The target is methylated-DNA--protein-cysteine methyltransferase from Actinomycetes.

Target sequence: MTSTTRAHQSRDPRPRNHHTLLDSPYGELTLVATDGRLSGLYMSPHRHRPAQETFGERDATPFTEVTAQLRAYFAGELTTFDLPLHLEGTPFQRKVWELLTRIPYGETRSYGDLARELGNAGASRAVGLANGRNPVSVIVPCHRVVGADGSLTGYGGGVERKRALLAFERQGAASPADVLF

Starting binder: SLRALFNSGDYEAAYREFRRLAAERARENGYDGYDEEDIRDLFSLAVEDNDVDYLYIFLYLYFQ

All structures and effects on binding described here are computed, not measured.

## Candidate 1: Y34G

After Y34G, the binder shows a predicted gain in affinity over the starting design. Binder Y34 sits in a loop and uses its backbone to hydrogen-bond with target T2 and S3. Glycine keeps no steady contact there, but a backbone hydrogen bond appears between binder Q64 and target F92. A more flexible loop may let this version of the binder settle differently. The mutant becomes the working design.

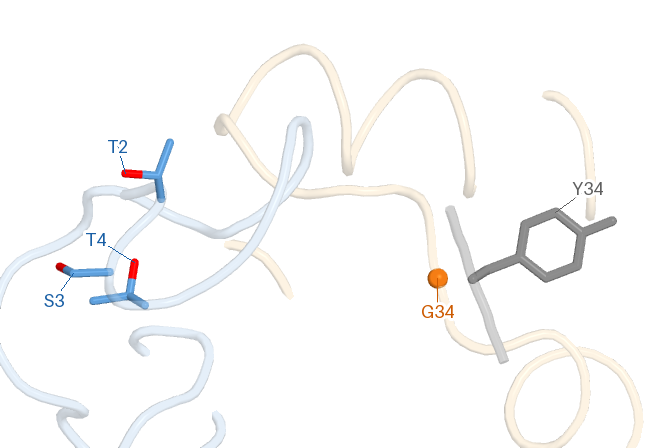
Y34G beside target T2, S3 and T4, with the old side chain in gray, the new residue in orange and target residues in blue. Dashes in these pictures mark polar contacts in a single prediction; the text counts only contacts that most of the models share.

## Candidate 2: R40E

Comparing R40E with the working design, the predicted advantage in binding goes to the candidate. Neither residue at this position in binder helix 3 holds a contact with the target, so contacts do not explain the gain. One possibility is that a more negative helix suits a site rich in arginine, including target R47, R125 and R133. R40E is kept.

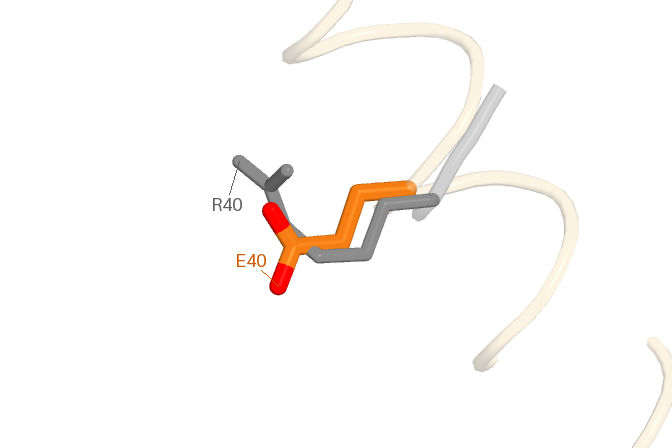
R40E on the binder, with no target residue near enough to be drawn.

## Candidate 3: Y54L

In the Y54L candidate, the modelled interaction with the target is greatly weakened. Binder Y54, in helix 4, lies against target R125, and with leucine the binder can no longer be placed reliably. A flat aromatic ring probably offers the arginine a surface that a shorter, branched side chain cannot. The working design keeps Y54.

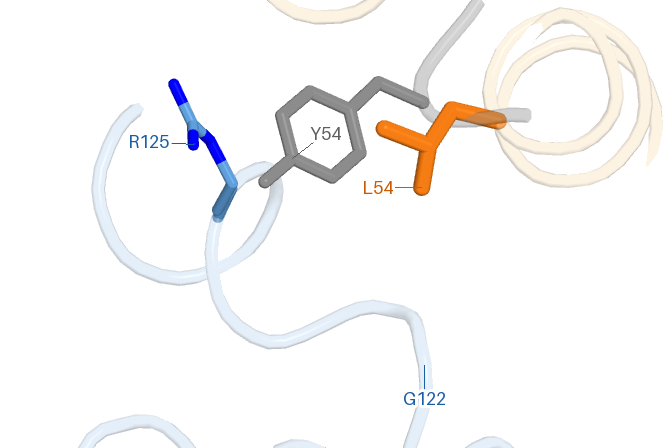
Y54L with target G122 and R125.

## Candidate 4: G34Q

The modelled complex suggests that G34Q leaves binding about where it is in the working design. Binder G34 only grazes target T2, and glutamine finds no lasting partner. The loop evidently has room for a polar side chain but gains nothing from this one, so G34 stays.

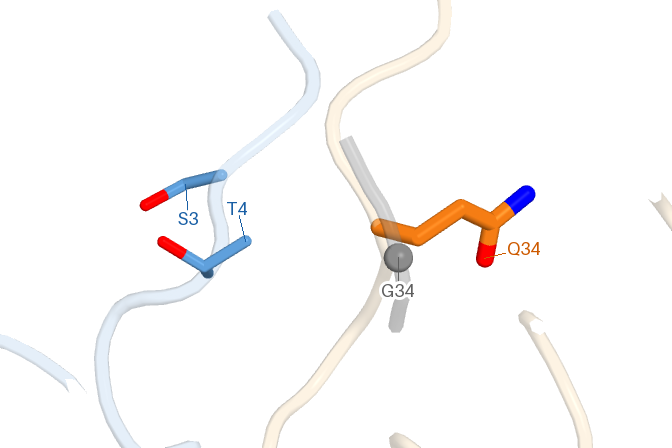
G34Q with target S3 and T4.

## Candidate 5: G34Y

After G34Y, which restores the starting residue, the binder is expected to lose much of its affinity relative to the working design. The tyrosine does not recover its earlier hydrogen bonds. The binder shifts on the target, its Y62 loses contact with target A130, and its Q64 loses the backbone bond to target F92. The cost seems to lie in this repositioning, and the mutation is dropped.

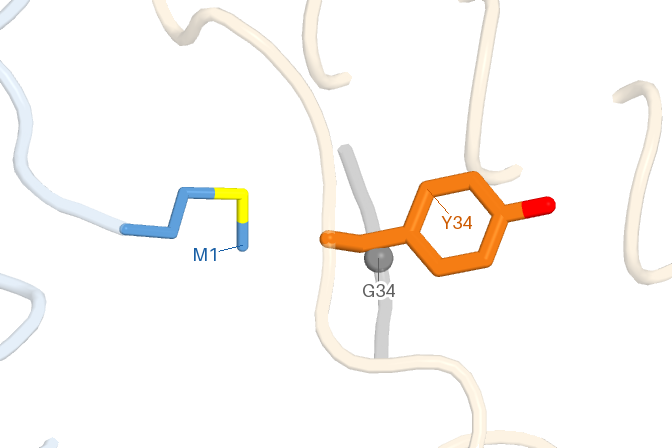
G34Y with target M1.

## Candidate 6: Y31F and F63W

With Y31F and F63W set against the working design, computed binding favors the candidate. Both are binder loop positions. Without its hydroxyl, residue 31 leaves target R6 but stays against T90 and P91. Binder F63 only brushes target T4, T90 and P91, whereas the larger tryptophan rests on T90. Binder Y62 also gains a hydrogen bond to the backbone of target A130.

A better fit around target T90 is a plausible cause, though this comparison cannot divide the credit. Both mutations are carried forward.

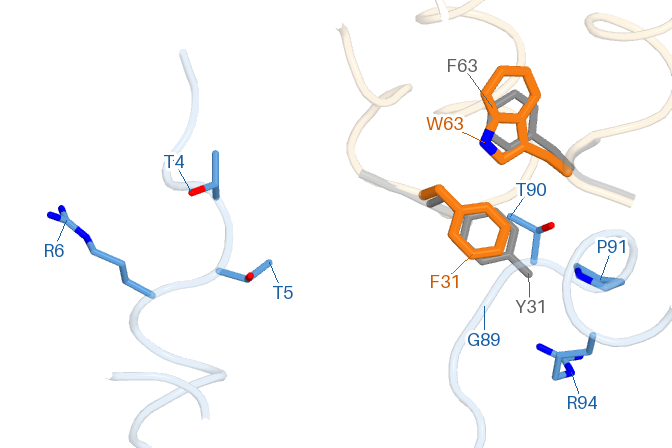
Y31F and F63W with target residues including T4, R6, T90 and P91.

## Candidate 7: D38E

In the D38E candidate, the predicted interaction is far weaker than in the working design. Binder D38, in helix 3, touches target L129 and forms a salt bridge with R133. Glutamate keeps the charge and adds just a methylene, yet no dependable binding arrangement emerges. This suggests that the reach of the carboxylate matters here. D38 is retained.

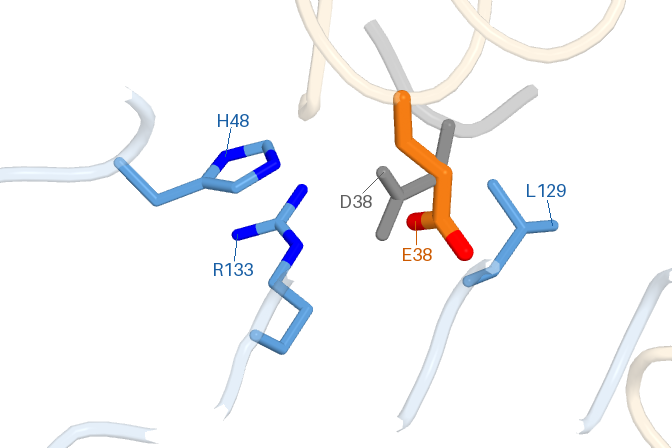
D38E with target H48, L129 and R133.

## Candidate 8: E37M and F58Y

Modelling suggests that E37M with F58Y loosens binding sharply compared with the working design. Binder E37 lies against target H48 and hydrogen-bonds to it, while binder F58, in helix 4, covers target L129. The double mutant's placement is uncertain. Methionine removes a carboxylate from a polar patch and tyrosine brings a hydroxyl to a hydrophobic contact, so either could be responsible. Neither is kept.

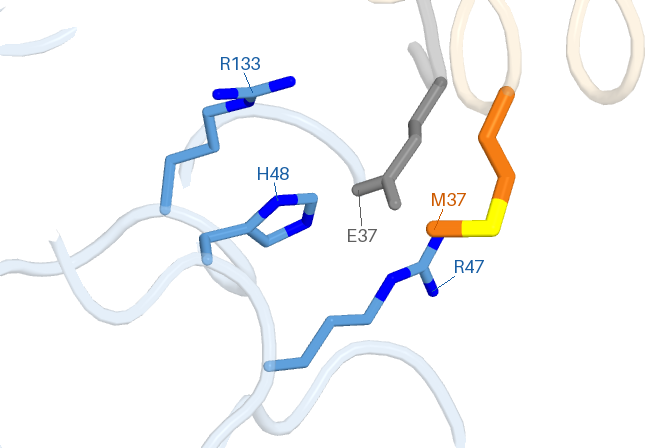
E37M with target R47, H48 and R133.

## Candidate 9: Y54Q and L61S

After Y54Q and L61S, the binder shows a predicted loss in affinity relative to the working design. Glutamine still lies along target R125, but serine hardly reaches target F92 and N120, which binder L61 contacts from helix 4. Binder Y62 also loses its contacts with target A126 and A130, including the hydrogen bond to the latter.

New loop contacts, from binder G30, F31 and D35 to target A7, R6 and S3 respectively, apparently do not compensate. Thinner packing along helix 4 may explain the loss, though the mutations are not separated. Both are dropped.

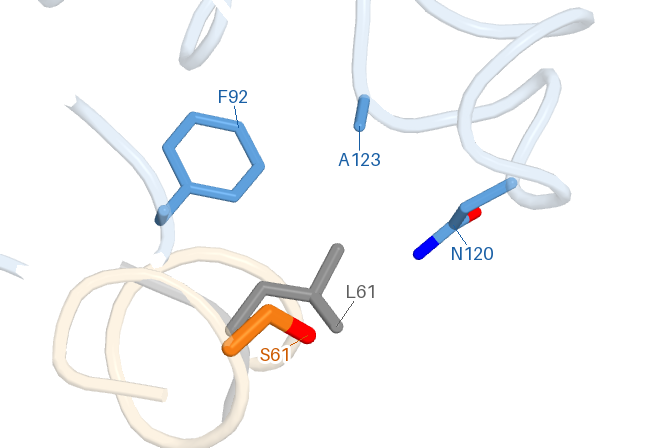
L61S with target F92, N120 and A123.

## Candidate 10: E37V and D38E

Between E37V with D38E and the working design, the working design has a large predicted advantage. Valine cannot replace the side-chain hydrogen bond from binder E37 to target H48, and glutamate lengthens the partner of target R133. No convincing complex is found. D38E alone is already very costly in the predictions, so this says little about valine. Neither mutation is adopted.

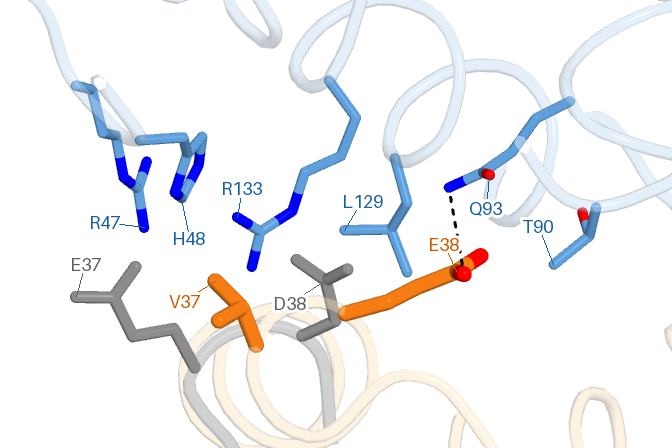
E37V and D38E with target residues including R47, H48, L129 and R133.

## Candidate 11: L42F and Y62A

In the candidate carrying L42F and Y62A, the computed interaction is severely weakened, and the binder has no well-defined position. In the working design, binder L42 in helix 3 meets target R125 and L129. Binder Y62 nestles among target F92, Q93, A126, L129 and A130, hydrogen-bonding to Q93 and the A130 backbone.

Alanine removes both the ring and its hydroxyl, which could well account for the loss, but crowding by phenylalanine at 42 cannot be excluded. The working design is unchanged.

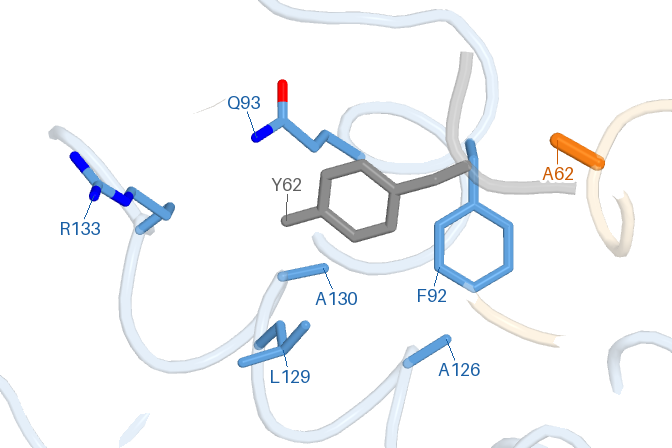
Y62A, laid onto the earlier design's pose, with target F92, Q93, A126, L129, A130 and R133.

## Candidate 12: L45Y

The modelled complex suggests that L45Y loosens binding relative to the working design. Both side chains reach from binder helix 3 to target R125, so the ring adds no new partner. Meanwhile binder Y62 loses its hydrogen bond to the target A130 backbone, perhaps because the added bulk nudges the neighboring helix. L45 stays.

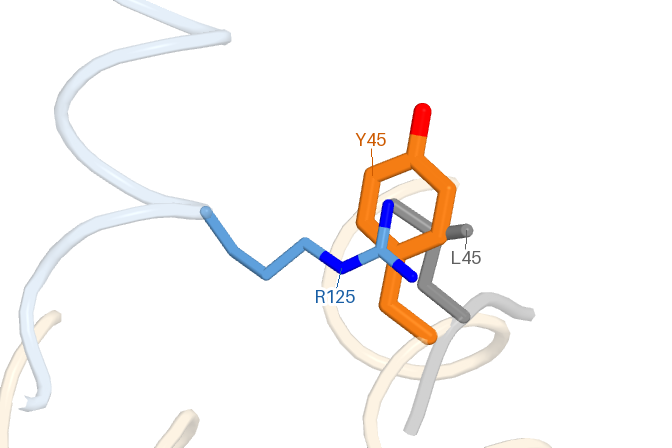
L45Y with target R125.

## Candidate 13: F31Y and L61M

After F31Y and L61M, predicted affinity falls far below that of the working design. Both residues touch more of the target: tyrosine adds T4, T5 and R6, and methionine adds A123. Binder D38 also gains packing against target R133. However, binder Y62 loses its hold on target A126 and A130, hydrogen bond included. The added contacts may be worth less than a well-seated Y62. Both mutations are discarded.

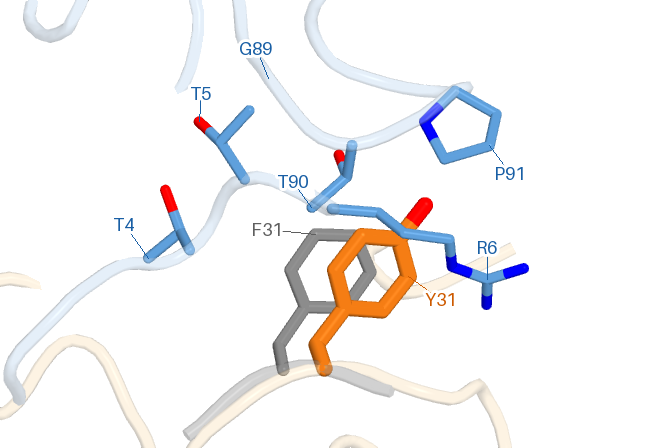
F31Y with target T4, T5, R6, G89, T90 and P91.

## Candidate 14: G34Y and D41E

When G34Y with D41E is compared with the working design, the predicted advantage goes to the candidate. The tyrosine makes only glancing contact with target T2 and S3. In binder helix 3, E41 preserves the salt bridge that D41 makes with target R47, possibly with better geometry from its longer reach.

G34Y alone fares badly in candidate 5, which points toward D41E as the helpful change. The background differs, however, and D41E is not tested alone. Both mutations enter the working design.

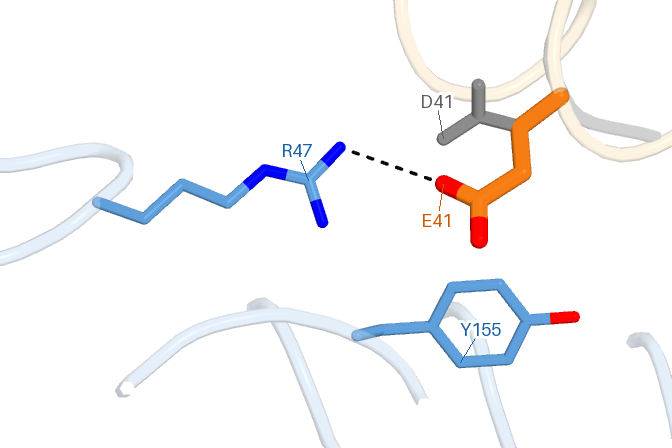
D41E with target R47 and Y155.

## Candidate 15: D38F

In the D38F candidate, the interaction is predicted to be much weaker, and no reliable complex is obtained. Phenylalanine might seem to suit target L129, but it cannot form the salt bridge that binder D38 makes with target R133. Together with D38E, this suggests a site that needs a short acid and has little spare room. D38 remains.

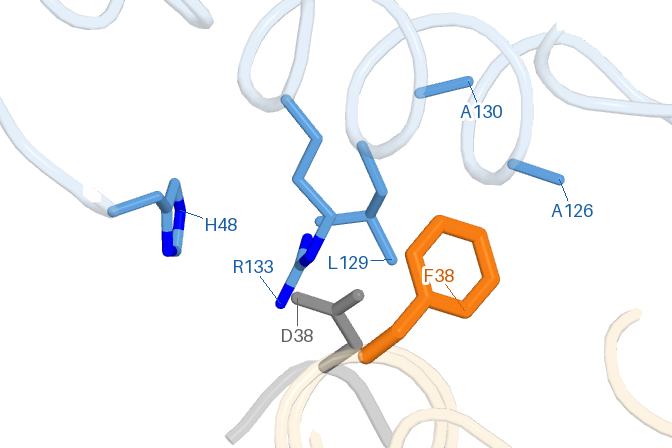
D38F with target H48, A126, L129, A130 and R133.

## Candidate 16: F31Y

The modelled complex suggests that F31Y alone greatly loosens binding compared with the working design. Binder F31 rests on target T90 and P91, while tyrosine keeps T90 and trades P91 for R6. The hydroxyl is the only chemical difference, and it may be awkward to accommodate here. Losing target P91 cannot be the whole explanation, since tyrosine retains that contact in candidate 13. F31 is kept.

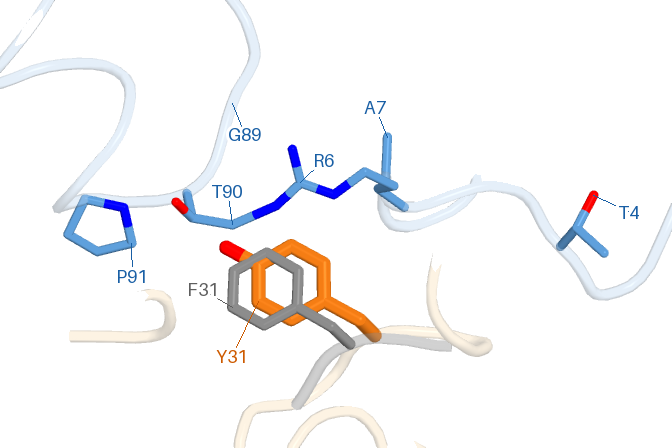
F31Y with target T4, R6, A7, G89, T90 and P91.

## Final design and target preferences

The best design is candidate 14, which is predicted to bind far better than the start. It carries Y31F, R40E, D41E and F63W, with position 34 back at its original tyrosine.

Final binder: SLRALFNSGDYEAAYREFRRLAAERARENGFDGYDEEDIEELFSLAVEDNDVDYLYIFLYLYWQ

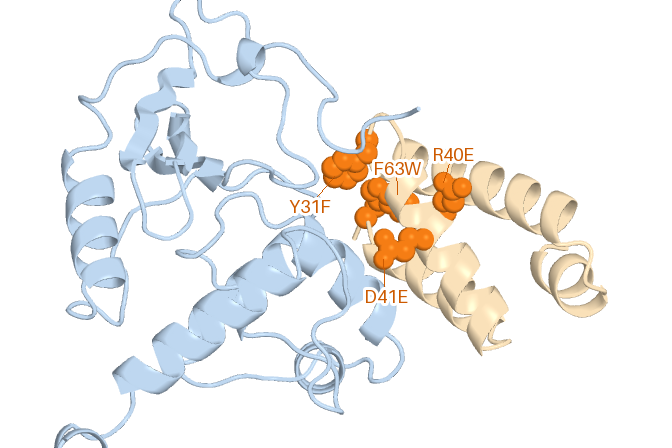
The final complex, with the target in pale blue, the binder in pale orange and side chains that differ from the start as orange spheres.

The predictions favor an acidic binder surface facing the target's arginines. Binder D35 and D38 pair with target R133, E37 and E41 with R47, and D49 with R125. Position 38 prefers aspartate, while 41 accepts the longer glutamate. Glutamate is also preferred to arginine at 40, even without direct contact.

They also favor a closely fitted hydrophobic surface. Binder Y62 sits between target F92, Q93 and the A126 to A130 stretch, and several candidates with weaker predicted binding disturb it. Around it, binder L42 and F58 cover target L129, L61 meets F92, and L45 and aromatic Y54 flank R125. Beside target T90, binder position 31 prefers phenylalanine, and 63 accommodates tryptophan, though its separate benefit is unknown. The preference at binder position 34 appears to depend on the rest of the sequence.

The predictions argue against a larger side chain at binder position 38, tyrosine at 31 or 45, and leucine at 54. Shrinking binder L61 or Y62 also looks unfavorable, although that evidence comes only from paired mutations.